Reshaping a nanobody against an actinomycete methyltransferase domain

The starting design is a nanobody modelled against a methyltransferase domain-containing protein from Actinomycetes. All structures here, and all judgments of whether binding rises or falls, come from computation rather than measurement.

Target: MARRDGGSDDSTGALRLRWFATLLSRFAAGSLIDLGSGHGLFAQLAADRGWRVTAQDARGDRFPEDDRIAWEVSDVRDVDLLGYDLISCLGLFYHLTLEDQLSLLDRSRGVPIILDTHVANERPAPMTLSEPVAPQGYRGRYYREPDQVTHSTASWGNADSFWPRPQALYRMLDERGYDVMASVPFYLPTRTFFLCLPRGAAAVTA

Starting nanobody: QVQLVETGGGLVQPGGSLRLSCTASGFTISDKAMTWYRQAPGKQRELVAVIIDFLDLINYTDSVRGRFTISRDNTKNMVYLQMNSLKPEDTAVYYCNVLVRRSWGQGTQVTVSS

The two are predicted to dock like this:
């Protein structure tokens, strides 16, 4: 899944890089997989900080030339996540369906996550967000990607991107053994960095 | 090279207290997410407490909340775990680490037994 055109802003990008760097600096460096890496800016930042980086995206055409990074062209639904010390999931999660979000979190269990996503709120929404819904009991809203927008009254369903409310996201994480240690709204009320730590033990390194 | 050495374990009766210490070398703890984990016999190692300096972010696993306190002394490069109201289920080897490092020290044994 690639980052959308028109969904990013130069000031937003700089702020995201700054917060990622801040959170990342709290860790001893190890192996990191950067999901939905896009142009690879976050992956390159992590490599600058001494991480052994794999950068995954569905598209390889935007990857820079950088021999420090293992660039992987693949579907995020097929990535093996358990071989890494840290997962970065930055600007990807809110583009996923609920089903893909849950699958991703299931496959991440036991590995810390730095997550940067939109969450839904109670306020009236623009036409690209549905009325409040609760698929599988997770309160949130569906998000219609700009490249598939037809009109606001179109049927909403499980094939749309899903924006959980904060409490639903916390529940999705809690059910999969994660505690949220930090939650930093930084750009919009809905846009937040989360530091998610597994309650289960980190693997022993030889 | 990074090293973390745990001390302060021992045998204590239920309801007792212990203070664990962790001496870090090879890096400065002041800006790092520092953790305590524990491993009971036959069980997986589990997170007990984490402290992220700068934001004063502290979290605990539910079973120890209100009884254990994580703290740090940046001038000594040390992390502590004050354990009060100890229960037999707290019996484990306790490990200090920096997130996300996967190398572990010897740990320190805590045994809560009447």
């Amino acid at each position: 899944m690639a980052r959308r055109d028109g969904g990013s802003d130069d000031s937003t990008g700089a702020l995201r890089l700054r917060w990622f760097a801040t959170l990342l600096s709290r860790f001893a460096a190890g192996s990191l997989i950067d999901l939905g890496s896009g142009h690879g800016l976050f992956a390159q930042l992590a490599a600058d900080r001494g991480w052994r980086v794999t950068a995954q995206d569905a598209r390889g055409d935007r990857f820079p030339e950088d021999d420090r990074i293992a660039w992987e062209v693949s579907d995020v639904r097929d990535v093996d996540l358990l071989g890494y010390d840290l997962i970065s999931c930055l600007g990807l999660f809110y583009h996923l369906t609920l089903e893909d979000q849950l699958s991703l979190l299931d496959r991440s269990r036991g590995v810390p996550i730095i997550l940067d996503t939109h969450v839904a709120n109670e306020r009236p929404a623009p036409m690209t967000l549905s009325e409040p819904v609760a698929p599988q009991g997770y309160r949130g809203r569906y998000y219609r990607e700009p490249d598939q927008v037809t009109h606001s009254t179109a049927s909403w369903g499980n094939a749309d991107s899903f924006w959980p409310r904060p409490q639903a996201l916390y529940r999705m994480l809690d059910e999969r053994g994660y505690d949220v240690m930090a939650s930093v709204p930084f750009y919009l009320p809905t846009r937040t960095f989360f530091l998610c730590l597994p309650r289960g033990a980190a693997a022993v390194t030889a | 090279q990074v090293q973390l050495v745990e001390t302060g374990g021992g045998l204590v009766q239920p309801g007792g207290s212990l203070r664990l210490s962790c001496t870090a070398s090879g890096f400065t703890i002041s800006d790092k997410a520092m953790t305590w984990y524990r491993q009971a016999p036959g069980k997986q190692r589990e997170l007990v407490a984490v402290i992220i300096d700068f934001l004063d972010l502290i979290n605990y696993t539910d079973s120890v909340r209100g009884r254990f306190t994580i703290s740090r002394d940046n001038t000594k490069n040390m992390v502590y775990l004050q354990m009060n109201s100890l229960k037999p289920e707290d019996t484990a080897v306790y490990y200090c680490n920096v997130l996300v490092r996967r190398s572990w020290g010897q740990g320190t044994q805590v045994t809560v037994s009447s």

Numbering runs sequentially along each chain, without an antibody scheme. The nanobody's CDR1 and CDR2 gather around target Arg26 at the end of a helix, and CDR2 also lies against the strand carrying Met181. CDR3 covers target Phe27 and Ala28 and reaches Asp85, while the framework meets the target's tail. Each mutant is compared with the parent, the best design so far, and its replacements are kept only if it becomes the new parent.

Phe54→Leu with Arg102→Val is expected to lower affinity. In the parent, binder Phe54 rests on target Arg26 and binder Arg102 forms a salt bridge with target Asp85. Valine cannot pair with that carboxylate, a plausible cause, but the mutant cannot be placed reliably and the two effects are inseparable.

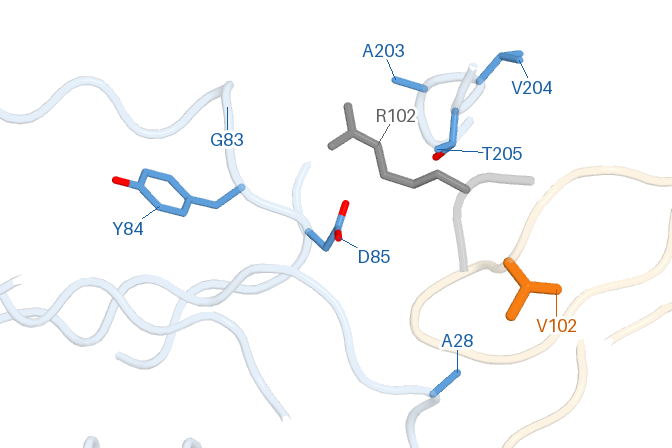
Arg102→Val overlaid on the parent's pose near target Asp85, with the old side chain gray, the new one orange and target residues blue. The close-ups each come from a single predicted structure, whose polar contacts are dashed; a bond that most other predictions lack is treated as absent in the text.

With Ile52→Tyr and Asn59→Gly, the binder is predicted to be much looser than the parent. These CDR2 residues lay against target Arg26 and Met181, respectively. Tyrosine may crowd its site and glycine gives up a side chain, though the modelled complex is too uncertain to confirm either explanation.

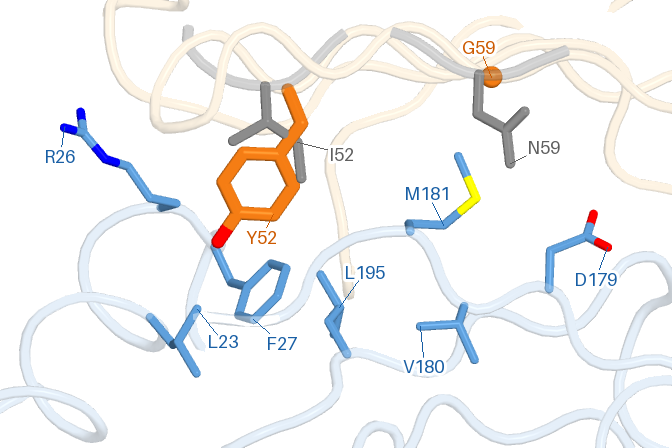
Ile52→Tyr and Asn59→Gly near target Arg26, Phe27 and Met181.

Phe54→Ala is a predicted gain for binding. The small methyl group still touches target Arg26, as the ring did, so the phenyl seems dispensable here. The contacts do not explain why removing it helps. This mutant becomes the parent.

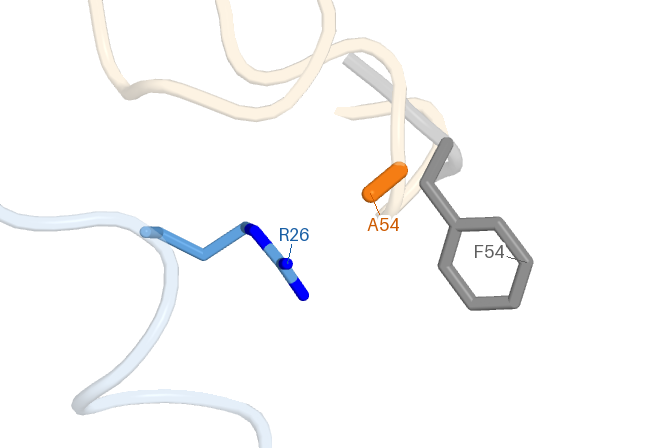
Phe54→Ala beside target Arg26.

In the presence of Arg102→Leu, modelled binding appears greatly diminished. The binder's arginine paired with target Asp85 and hydrogen-bonded to the backbone of Tyr84. Leucine can do neither, and no dependable pose emerges. This lone replacement suggests that the polar tip of Arg102 anchors CDR3.

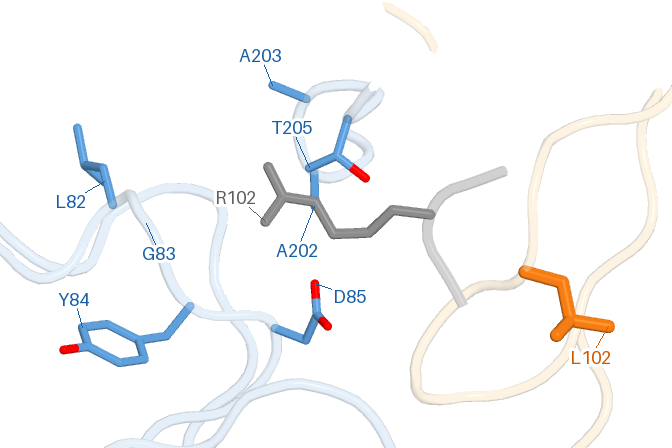
Arg102→Leu overlaid on the parent's pose near target Tyr84 and Asp85.

Ile52→Pro with Arg102→Ala makes predicted binding much weaker. The mutant, whose placement is uncertain, again lacks the charge facing target Asp85. Proline also replaces a side chain that leaned on target Arg26 and may distort CDR2, so either change could contribute.

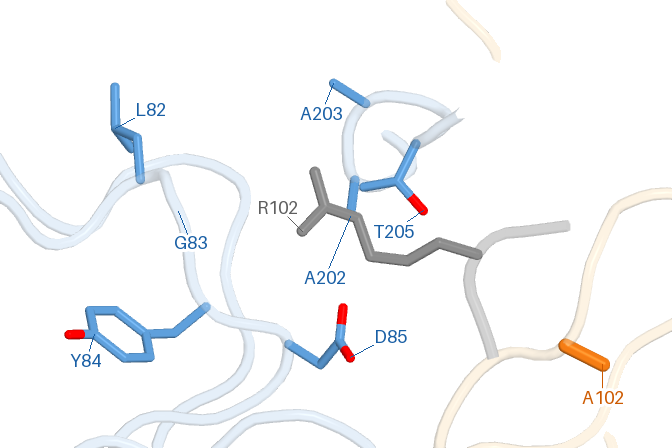
Arg102→Ala overlaid on the parent's pose near target Tyr84 and Asp85.

Together, Lys32→Phe, Ala54→Tyr and Leu57→Gln are expected to raise affinity. Binder Phe32 gives up the lysine's hydrogen bond to the backbone of target Ser25 but lies against Arg26 and Phe27. Binder Tyr54 reaches beyond Arg26 to Thr22 on the helix. Gln57 leaves target Met181, stays on Ala182 and uses its amide to bond with the backbone of Ser183, which leucine cannot do. Framework Thr61 also gains a hydrogen bond to target Asp179. The credit cannot be divided, and all three replacements carry forward.

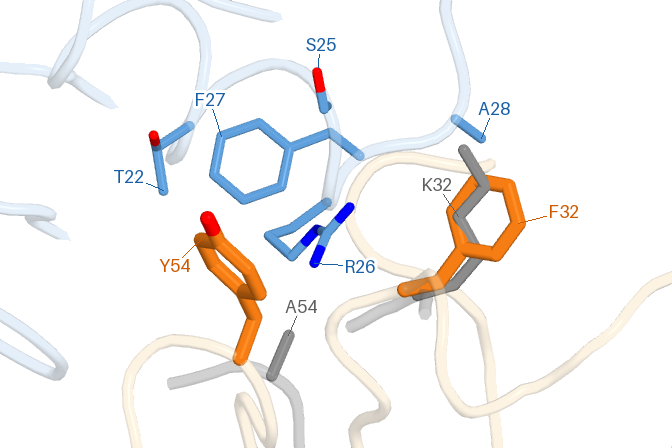
Lys32→Phe and Ala54→Tyr near target Thr22, Ser25, Arg26 and Phe27.

Arg102→Ile leaves the binder likely much looser than the parent in the model. The arginine lay against target Val204 as well as pairing with Asp85. Isoleucine offers hydrophobic surface but no charge, and the pose becomes unreliable. Its resemblance to the valine, leucine and alanine mutants points to the salt bridge.

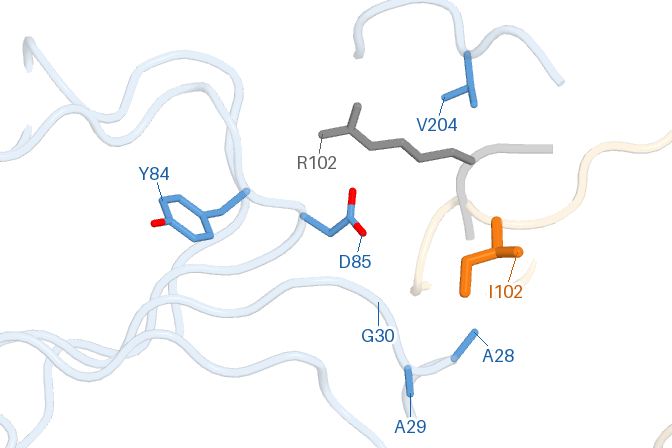
Arg102→Ile overlaid on the parent's pose near target Asp85 and Val204.

Phe32→Leu with Val98→Ile is a computed loss for binding. Binder Leu32 only grazes target Arg26 and Phe27, where the ring sat closely, and Ile98 in CDR3 has less contact with target Ala28 than the smaller valine did. The hydrogen bonds from binder Gln57 and Thr61 also disappear, suggesting that the fit loosens beyond the replaced sites.

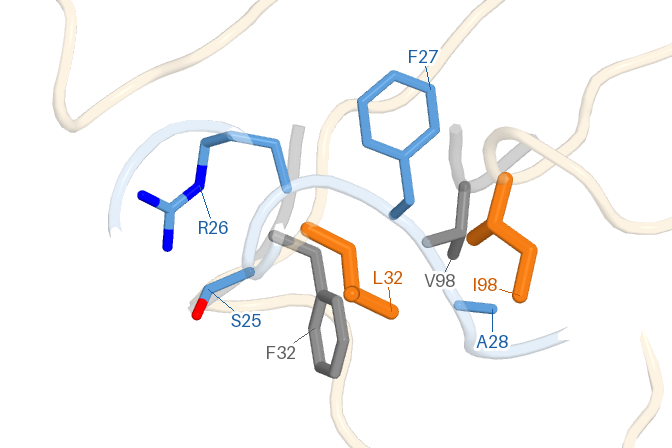
Phe32→Leu and Val98→Ile along target Ser25, Arg26, Phe27 and Ala28.

With Arg101→Lys present, predicted binding appears sharply diminished. This CDR3 arginine only brushed target Ala28, and lysine keeps the charge but makes no lasting contact. So small a change at the interface does not explain the result. Arginine might help shape the loop, but that is conjecture.

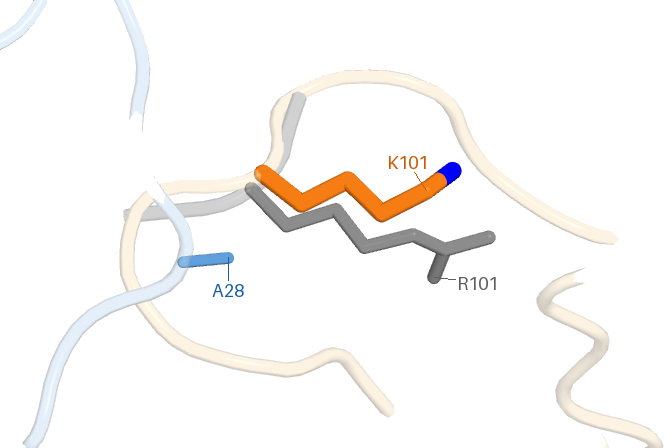
Arg101→Lys near target Ala28.

Ala33→Ile with Gln57→Val makes binding much weaker in the prediction. Binder Ala33 sat against target Phe27, close enough for a backbone-to-backbone hydrogen bond with Arg26, and a branched side chain may not fit there. Valine also lacks the amide that reached target Ser183. Without a trustworthy pose, both explanations remain inferences.

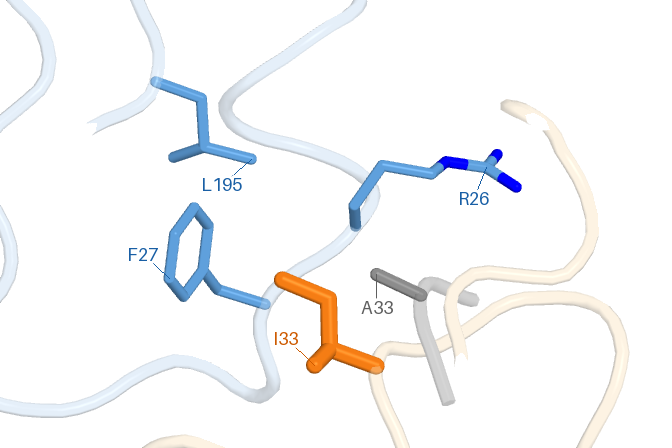
Ala33→Ile near target Arg26, Phe27 and Leu195.

Phe32→Lys with Val100→Leu is expected to raise affinity. The restored binder Lys32 regains its hydrogen bond to the backbone of target Ser25. In CDR3, Val100 touched target Trp51 and Pro112, whereas the longer leucine settles among Phe27, Leu86 and Pro112, plausibly filling this hydrophobic patch better. Binder Asn59 shifts its backbone partner from target Val180 to Met181, while Asp31 and Ile52 loosen their hold on target Arg26. Neither replacement is isolated, and both enter the new parent.

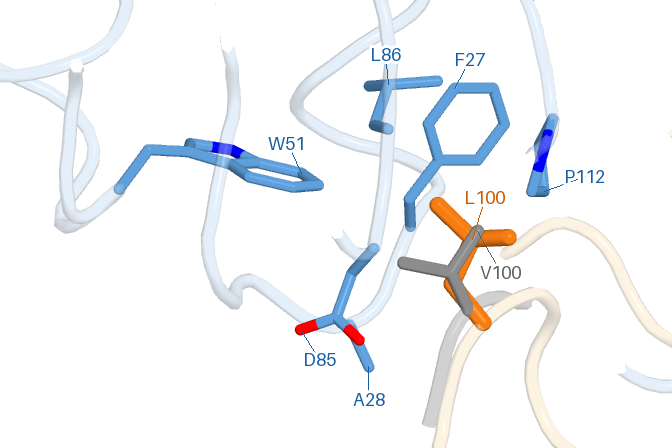
Val100→Leu among target Phe27, Trp51, Leu86 and Pro112.

Leu55→Thr with Leu100→Phe gives a binder predicted to be far looser than the parent. Binder Leu55 in CDR2 lay on target Trp19, and threonine offers that ring less nonpolar surface. Phenylalanine may be too bulky for the patch Leu100 occupied. The mutant's position is too uncertain to tell which matters.

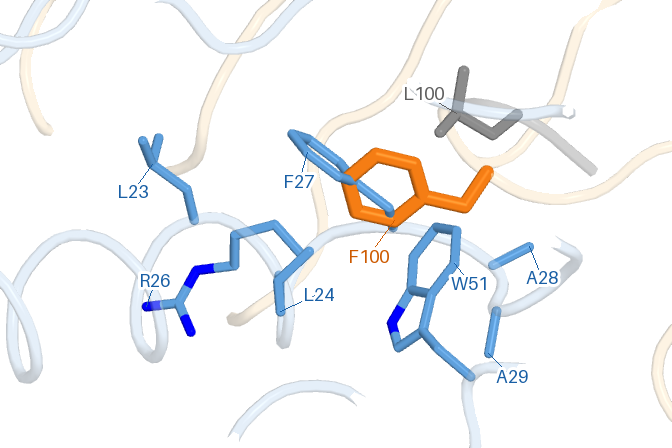
Leu100→Phe overlaid on the parent's pose near target Phe27, Ala28 and Trp51.

The combination of Asp31→Asn, Ala33→Gly and Tyr54→Phe is a large predicted loss for binding. Binder Asn31 gains a backbone hydrogen bond to target Arg26, and Phe54 touches Trp19, Thr22 and Arg26 just as tyrosine did. Gly33 keeps its backbone bond but loses the methyl group that nestled against target Arg26 and Phe27. That gap is a plausible cause, although the lost charge and hydroxyl could also matter.

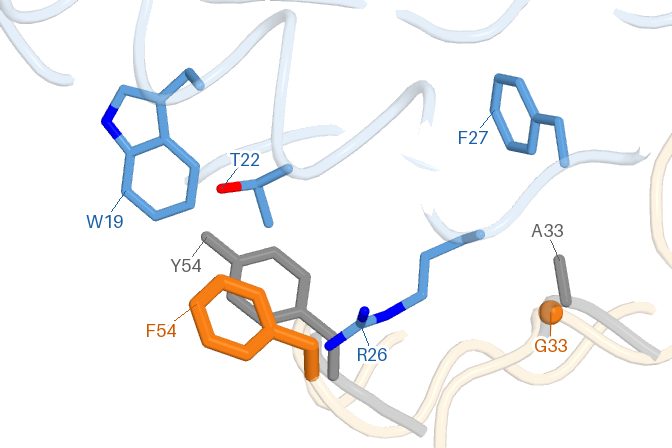
Tyr54→Phe and Ala33→Gly near target Trp19, Thr22, Arg26 and Phe27.

In the presence of Leu100→Val and Arg101→Tyr, computed binding appears greatly diminished. Binder Val100 touches target Phe27, Trp51, Asp85 and Pro112 but no longer reaches Leu86. Tyr101 only skims target Ala28, on which this parent's arginine rests, and binder Gln57 loses its bond to target Ser183. The result fits a preference for both original residues without separating them.

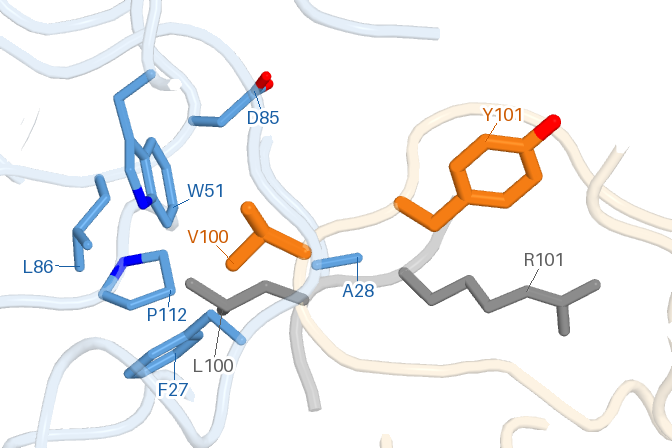
Leu100→Val and Arg101→Tyr near target Phe27, Ala28, Leu86 and Pro112.

Ile29→Val with Leu55→Ile makes predicted binding stronger. Position 29 in CDR1 has no persistent target contact with either side chain. Binder Ile55 keeps leucine's contact with target Trp19 and adds Val184, which Gln57 now touches too. Isoleucine's branching may suit the space between helix and strand, though an indirect effect of Val29 is possible. Both replacements are kept.

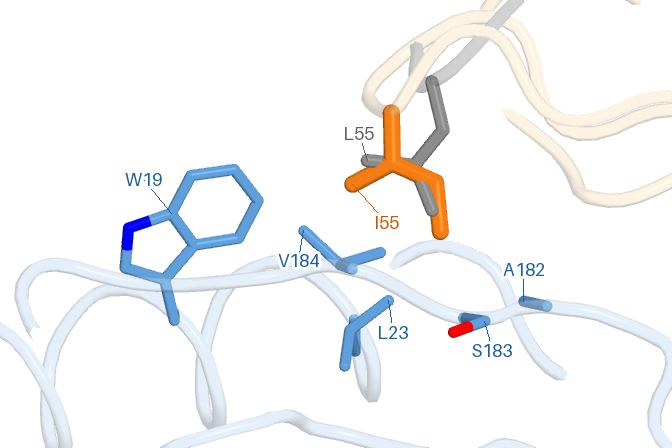
Leu55→Ile near target Trp19 and Val184.

That mutant is the best design overall, with a confidently modelled interface and much stronger predicted binding than the start. It carries Ile29→Val, Phe54→Tyr, Leu55→Ile, Leu57→Gln and Val100→Leu, with position 32 back at lysine.

Final nanobody: QVQLVETGGGLVQPGGSLRLSCTASGFTVSDKAMTWYRQAPGKQRELVAVIIDYIDQINYTDSVRGRFTISRDNTKNMVYLQMNSLKPEDTAVYYCNVLLRRSWGQGTQVTVSS

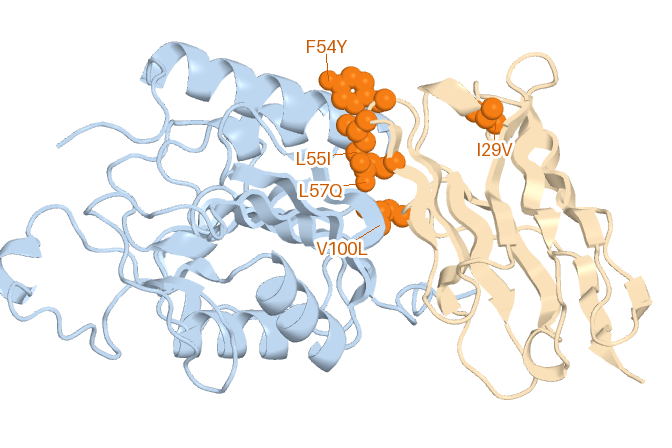
The final complex, with the target pale blue, the binder pale orange and side chains that differ from the start as orange spheres.

Against this target, the predictions favor a close fit along its Ser25 to Ala28 stretch, with backbone hydrogen bonds from binder Asp31, Ala33 and Leu99 and with Lys32 reaching Ser25. They favor arginine at binder position 102, facing target Asp85, and at 101, where even lysine fares badly. On evidence from combined replacements, they also favor leucine at 100 for the target's Phe27 and Leu86 patch, tyrosine at 54 against the helix, isoleucine at 55 between target Trp19 and Val184, and amides at 57 and 59 to bond with the strand's backbone.

The clearest things to avoid are a nonpolar residue at binder position 102 and the loss of Arg101. More tentatively, the predictions disfavor glycine or a branched side chain at 33, tyrosine or proline at 52, threonine at 55 and an aromatic ring at 100.